# Shaping a nanobody against a stress responsive A/B barrel protein

The target is a stress responsive A/B barrel domain-containing protein. Its binding site spans a helical surface, a short loop and the adjoining strand.

Target sequence: MITHIVLFRLKDRSPENIERTAEVLRSMEGKIDELLSLEIGVDVLRSGRSYDIALTAKFDSLEALGAYQVHPVHQEIVRYMSEAGEASVSVDYETN

Starting nanobody sequence: QVQLQESGGGLVQPGGSLRLSCAASGFTFSAAVMYWVRQAPGEGREWVSVINPSGKYTYYADSVKGRFTIARDNVKNTLYLLMDSLKSDDTAVYYCAANAPEPGGLIERLHWGQGTQVTVSS

In silico complex, binder last:
């Protein structure tokens, strides 16, 4: 099993834009067969090193992650985040 | 600086074939999702095909399935679009695009080439 985690920092960090962006990310739910689970969290700590939104997704394999990367629903998210994001970091790890 | 340079466009008869290339530099090509996007005069952009970093997974718009093949060469940092059975409806400017960070940047962004014209006419 692969866990895919992305932390996003937005250009516009207003609460309204953070929630709007979180809803865009949540719109993938149920639309991508390879995406086994999706959790979108909005940061509540707001420390100096905090990002704004966390995405946690799970896939059966790296192959399923590859299919997700090219899925047209995910591509709409890529286009949105290309404009909305200031920074992102990610990790992908395997659980056996 | 991210650079994408398309080539291989031209005039071709219906039923003909073309191979587009896109030379990439200024980012880690083997780590990027790559795209072909086309735009006909007076129309919006159509996302024709996408290929994941390893090249193992691809997607095609319904309008081109079975006729177009996306491929990548991660040694030469080059993206390809093999176009067969071309139709007049395929006439467009074809753009290469990459989802990659700018050098020294912290966010992946879409980067675009200048485009190459494909014209299919009898």
């Amino acid at each position: 099993m692969i866990t895919h985690i992305v932390l996003f920092r937005l250009k516009d960090r207003s609460p309204e834009n953070i929630e709007r962006t979180a809803e865009v990310l949540r719109s993938m739910e149920g639309k991508i067969d390879e995406l086994l689970s999706l959790e979108i969290g909005v940061d509540v700590l707001r420390s100096g090193r905090s990002y704004d939104i966390a995405l946690t997704a799970k896939f059966d394999s790296l192959e399923a992650l590859g299919a997700y990367q090219v899925h047209p629903v995910h591509q709409e998210i890529v286009r949105y985040m290309s404009e909305a994001g200031e920074a992102s970091v990610s990790v992908d790890y395997e659980t056996n | 600086q991210v650079q994408l340079q398309e080539s291989g466009g031209g005039l071709v008869q219906p039923g003909g074939s073309l191979r587009l290339s896109c030379a990439a530099s200024g980012f880690t090509f083997s780590a990027a999702v790559m795209y072909w996007v086309r735009q006909a005069p007076g129309e919006g952009r159509e996302w024709v095909s996408v290929i994941n970093p390893s090249g193992k997974y691809t997607y095609y718009a319904d309008s081109v399935k079975g006729r177009f093949t996306i491929a990548r060469d991660n040694v030469k940092n080059t993206l390809y679009l093999l176009m067969d059975s071309l139709k007049s409806d395929d006439t467009a400017v074809y753009y290469c695009a990459a989802n990659a960070p700018e050098p020294g940047g912290l966010i992946e962004r879409l980067h675009w080439g200048q485009g190459t014209q494909v014209t299919v006419s009898s």

Every structure and binding outcome here is a computational prediction, and none comes from an assay. Residues are numbered sequentially along each chain, without an antibody numbering scheme.

At the start, the binder's CDR2 loop lies against target Glu63 to Pro72. Binder Tyr35 and Trp47 meet target Gln75 and Arg79, respectively, while CDR3 follows the target from Val78 to Ser88. All mutations are in the binder, and each mutant is compared with the current lead, the best design so far.

## Tyr57 to Ser

What happens when this CDR2 ring gives way to serine? Predicted binding is much stronger, and the mutant becomes the current lead.

Tyrosine covers target Glu63, Gly66, Ala67 and Val70, hydrogen bonding to the Glu63 backbone. Serine still touches Gly66 and Val70 but bonds to the Ala67 backbone. Although binder Lys56 loses its salt bridge to target Glu63, the smaller residue may seat the loop more comfortably.

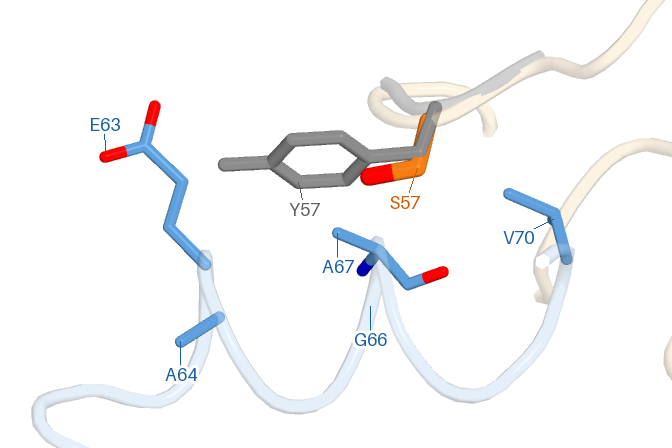
Tyr57 to Ser beside target Glu63, Gly66, Ala67 and Val70, with the old side chain gray, the new one orange and target residues blue. Here and below, any dashes link polar atoms that lie close in one sampled model; the text follows the consensus of the predictions, so the two can differ.

## Ala31 to Asp

Does a negative charge suit this CDR1 position? Computed binding goes down, so alanine stays. Neither residue has a steady contact with the target, leaving the loss unexplained.

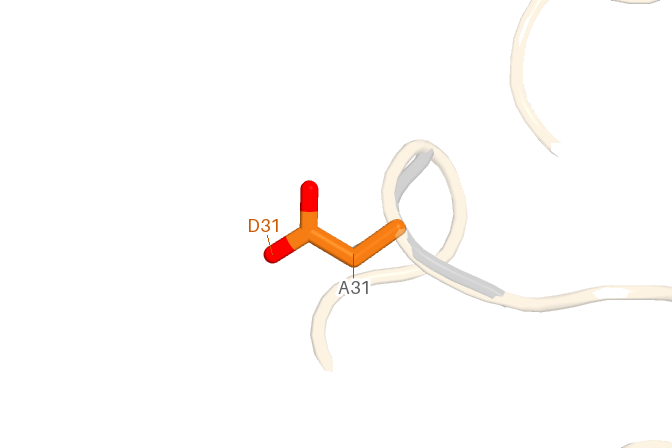
Ala31 to Asp, with no target residue near enough to draw.

## Glu108 to Thr

How does a shorter, neutral residue fare here in CDR3? It is predicted to weaken binding and is dropped.

Both side chains only graze the target. Farther away, binder Asn52 loses contact with target Gln69, and binder Ser57 with target Gly66 and Ala67, suggesting a shift in how the nanobody sits.

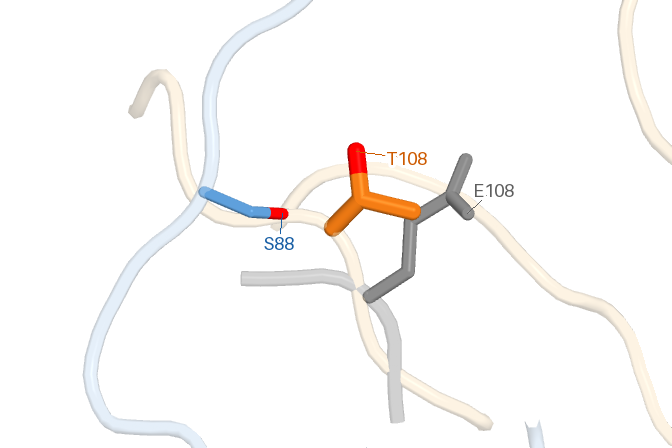
Glu108 to Thr near target Ser88.

## Ser57 to Val

Can valine stand in for the CDR2 serine? Predicted binding is far weaker, and serine remains.

No reliable bound arrangement emerges, so valine's contacts are unknown. It lacks the hydroxyl that could bond to target Ala67, and its branched shape may crowd target Gly66 and Val70.

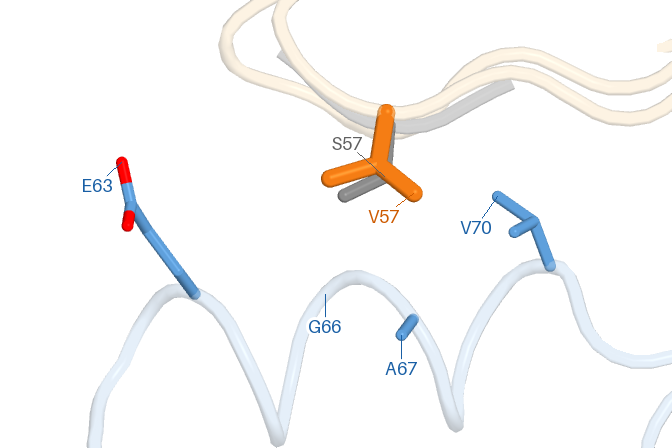
Ser57 to Val with target Glu63, Gly66, Ala67 and Val70.

## Leu106 to Pro

What does proline do where CDR3 meets the target strand? The modelled interface deteriorates, so leucine is kept.

Leucine's backbone hydrogen bonds to that of target Ser88, whereas proline merely brushes Ser88 and Val89. Binder Ser57 also loses contacts, and binder Arg109 switches a backbone partner from target Ser82 to Glu86. Rigid and lacking an amide hydrogen, proline probably pairs poorly with the strand.

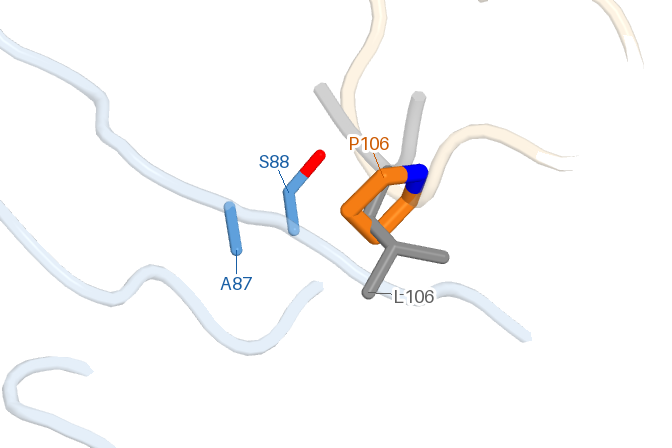
Leu106 to Pro beside target Ala87 and Ser88.

## Tyr59 to Lys

How does lysine compare with this CDR2 tyrosine? The mutant is expected to be a much weaker binder and is set aside.

Tyrosine rests on target Val70 and Pro72, while the mutant cannot be placed with confidence. A flexible, charged chain is plausibly a poor cover for that nonpolar patch.

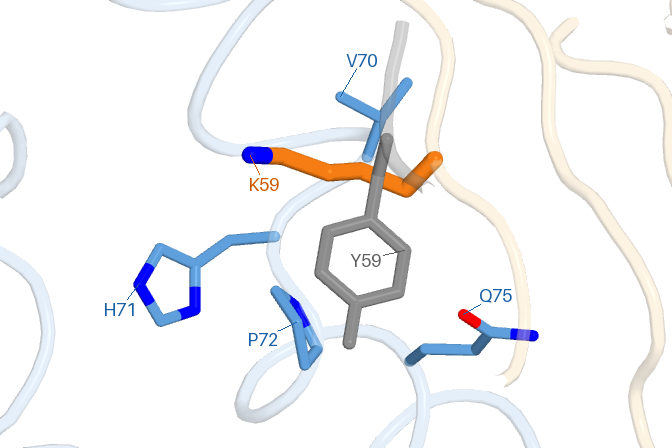
Tyr59 to Lys with target Val70, His71, Pro72 and Gln75.

## Lys56 to Arg and Pro101 to Leu

What follows from arginine in CDR2 together with leucine in CDR3? Computed binding goes up sharply, and both mutations enter the current lead.

Neither position touches the target steadily before or after, so direct contacts do not explain the gain. A change in loop shape is possible, but neither mutation can be credited alone.

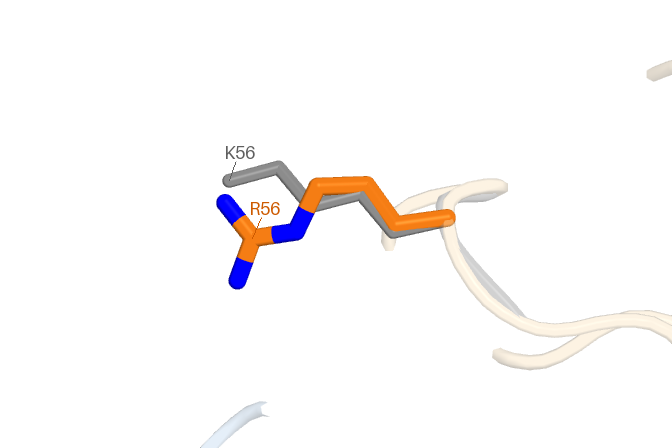
Lys56 to Arg, with no target residue close enough to show.

## Leu106 to Lys

What if this CDR3 position carries a positive charge? Predicted binding is about the same, and the current lead keeps leucine.

Lysine preserves the packing against target Ala87 and the backbone bond to Ser88, despite approaching the positive target Arg9. Taken with the proline mutant, this suggests that the backbone matters more here than the side chain.

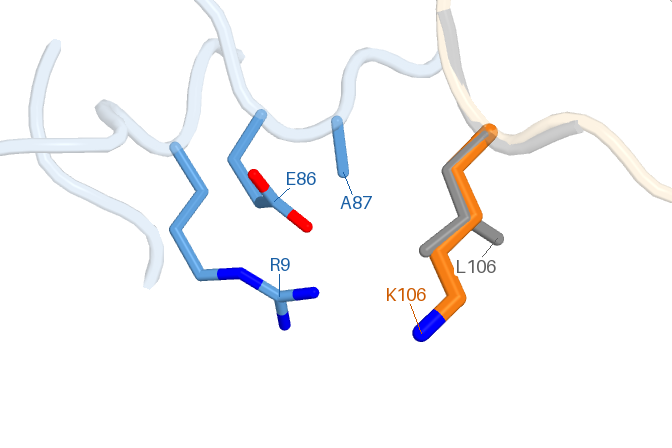
Leu106 to Lys near target Arg9, Glu86 and Ala87.

## Tyr59 to Ser and Leu110 to Thr

Do small polar residues suit these CDR2 and CDR3 positions? The pair is predicted to weaken binding greatly and is not kept.

In the current lead, Tyr59 covers target Val70 and Pro72, and Leu110 lies against target Arg79 and Ser82. The mutant has no dependable placement. Reduced nonpolar packing could be responsible, though the two effects cannot be separated.

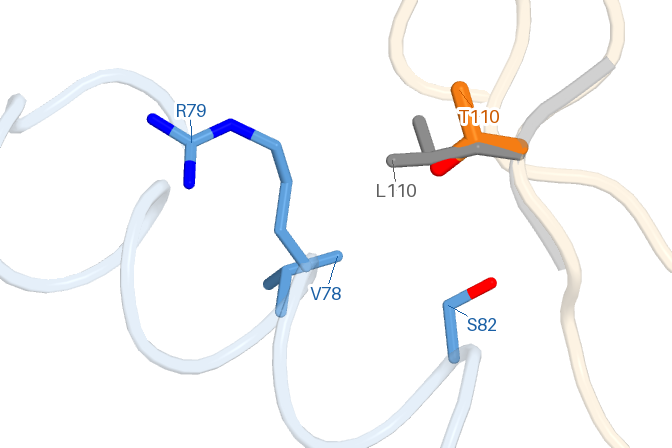
Leu110 to Thr with target Val78, Arg79 and Ser82.

## Tyr59 to Thr

What does threonine alone do at position 59? Computed binding goes down, and tyrosine stays.

Threonine still touches target Val70 and Pro72 and adds a hydrogen bond to the Val70 backbone, but binder Asn52 loses its bond to target Gln69. The broad ring may support CDR2 in a way the new bond cannot replace.

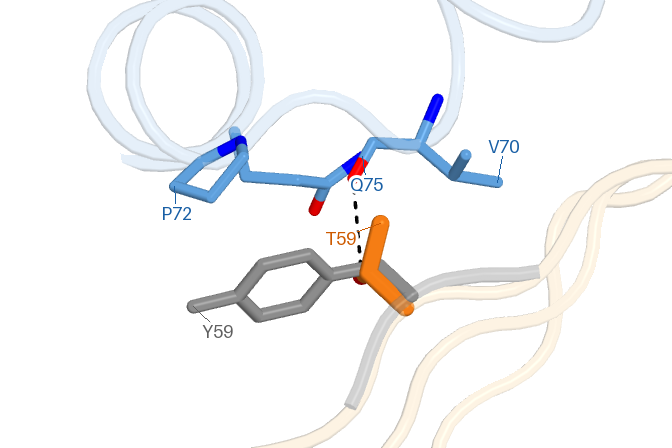
Tyr59 to Thr beside target Val70, Pro72 and Gln75.

## Tyr35 to Phe

Does the hydroxyl of this CDR1 tyrosine matter? Predicted binding is essentially unchanged without it, and the current lead stands. Both rings lie against target Gln75, so the ring seems to supply what this position needs.

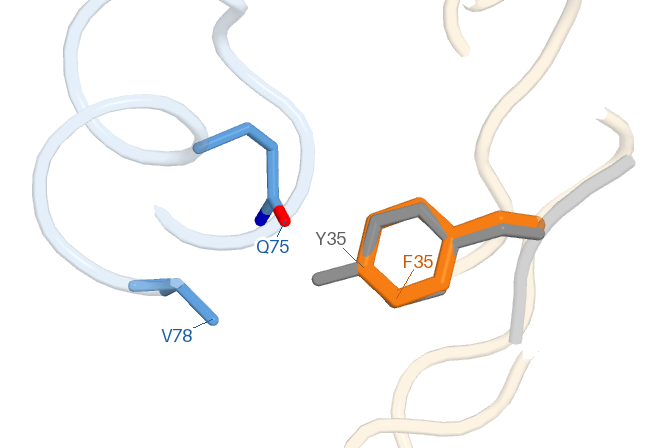
Tyr35 to Phe near target Gln75 and Val78.

## Pro53 to Arg

How does CDR2 respond to arginine in place of proline? The modelled interface deteriorates, so proline is retained.

Either residue only skims target Gln69, but neighbouring binder Asn52 loses both its hydrogen bond and its packing there. Binder Leu110 gains contact with target Val78, apparently without compensating. Proline may hold the loop in a shape that positions Asn52.

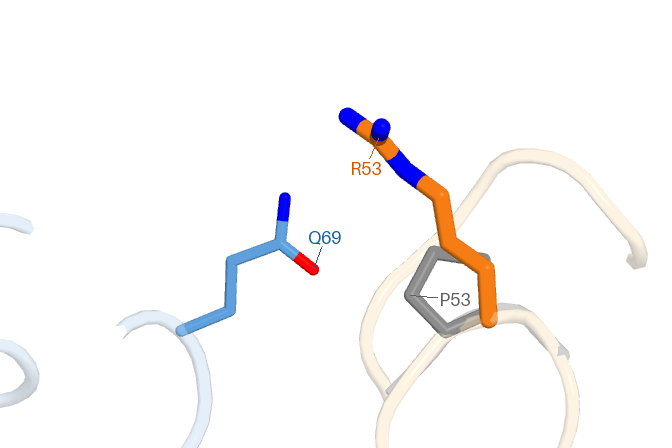
Pro53 to Arg beside target Gln69.

## Val33 to Asn and Asn52 to Gln

What comes of a polar residue in CDR1 and a longer amide in CDR2? Predicted binding is much weaker, and neither is carried forward.

Position 33 remains at the fringe of target Gln69. Glutamine at 52 gives up asparagine's bond and packing with that residue, and binder Val50 loses contact with target Gln75. The longer amide may be misaligned, although its effect is not isolated.

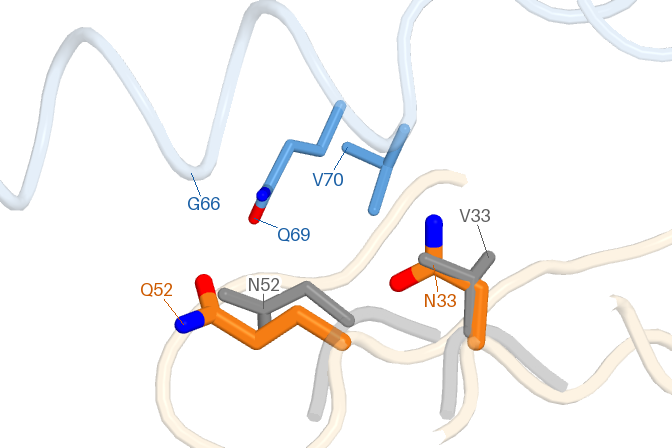
Asn52 to Gln and Val33 to Asn with target Gly66, Gln69 and Val70.

## Tyr35 to Trp

How does a larger ring fare at position 35? Computed binding drops steeply, and tyrosine is kept.

Tryptophan maintains the packing against target Gln75 and even adds a hydrogen bond to it, so the contacts do not explain the loss. Since phenylalanine is tolerated, excess bulk is a reasonable guess.

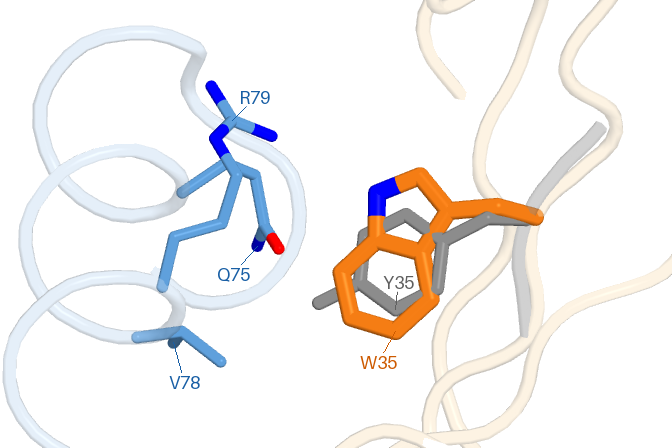
Tyr35 to Trp beside target Gln75, Val78 and Arg79.

## Pro53 to Arg and Ile107 to Phe

What if arginine at 53 is paired with an aromatic residue in CDR3? This mutant is expected to be a far weaker binder and is discarded.

Phenylalanine keeps isoleucine's contacts along target Gly85 to Ser88 and also reaches target Phe8 and Met81. Meanwhile, CDR1 and CDR2 contacts rearrange, with binder Asn52 again losing target Gln69. Arginine alone costs less, suggesting that phenylalanine adds a penalty in this pairing despite touching more of the target.

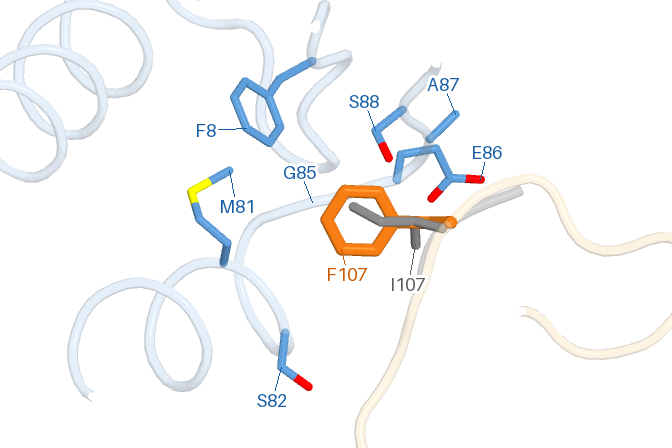
Ile107 to Phe among target Phe8, Met81, Ser82 and Gly85 to Ser88.

## Ser57 to Tyr

What does the original tyrosine do in the current lead? It is predicted to weaken binding markedly, so serine stays.

Serine here touches target Gly66 and Val70. Tyrosine adds back the packing on target Glu63 and Ala67 and the bond to the Glu63 backbone. Those extra contacts again appear to count for less than a compact fit.

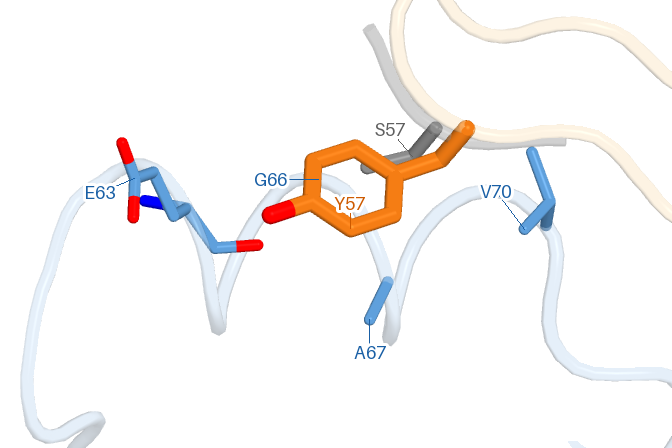
Ser57 to Tyr against target Glu63, Gly66, Ala67 and Val70.

## Val33 to Ile and Ser57 to Thr

What is the effect of one extra carbon at each position? Predicted binding is weaker, and both mutations are left behind.

Isoleucine packs against target Gln69, which valine hardly reaches. Threonine keeps target Gly66 but trades Val70 for Ala67. Branching at 57 may be unfavorable, as with valine there, but either mutation could contribute.

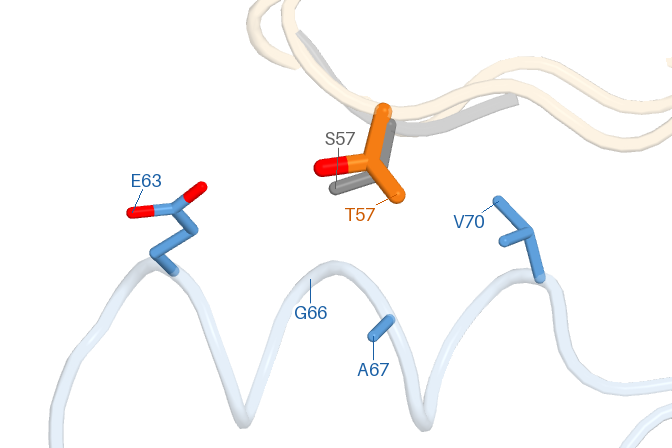
Ser57 to Thr near target Glu63, Gly66, Ala67 and Val70.

## Asn52 to His and Tyr59 to Met

How do histidine and methionine work together in CDR2? Computed binding falls a long way, leaving the current lead unchanged.

The bound structure is too uncertain to assign new contacts. Replacing both the amide that bonds to target Gln69 and the ring over target Val70 and Pro72 may deprive the loop of its anchors.

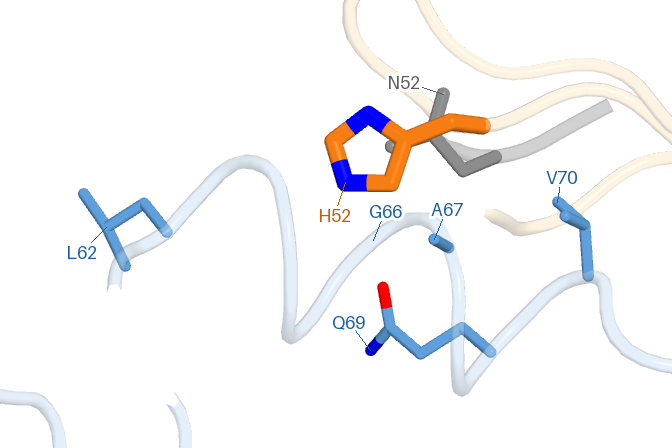
Asn52 to His with target Leu62, Gly66, Ala67, Gln69 and Val70.

## The resulting design

The best design carries Lys56 to Arg, Tyr57 to Ser and Pro101 to Leu. Its predicted binding is much stronger than that of the starting nanobody, and its interface is modelled with confidence.

Final sequence: QVQLQESGGGLVQPGGSLRLSCAASGFTFSAAVMYWVRQAPGEGREWVSVINPSGRSTYYADSVKGRFTIARDNVKNTLYLLMDSLKSDDTAVYYCAANALEPGGLIERLHWGQGTQVTVSS

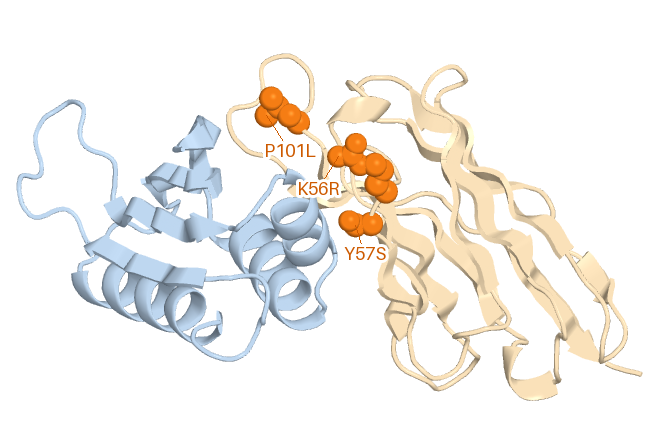
The final complex, with the target pale blue, the binder pale orange and the side chains that differ from the start as orange spheres.

## What this target wants from a binder

On the helical surface, the predictions favor a small serine at binder position 57 against target Gly66 and Val70, and tyrosine at 59 over target Val70 and Pro72. They also favor binder Asn52 bonded to target Gln69, with binder Pro53 beside it, and a single aromatic ring at 35 against target Gln75. Binder Trp47, Val50 and Asn99 add packing, but their alternatives are untested.

Toward the strand, the modelled interface rests on backbone pairing between binder position 106 and target Ser88, aliphatic packing from binder Ile107 and Leu110, and bonds from binder Arg109 to the target backbone. Binder Arg56 and Leu101 are favored as a pair despite making no steady contact.

The predictions argue against bulk or branching at binder position 57, losing the ring at 59, tryptophan at 35, arginine at 53 and proline at 106. Even peripheral changes, such as aspartate at 31 or threonine at 108, can carry a cost, and added contacts alone do not ensure stronger predicted binding.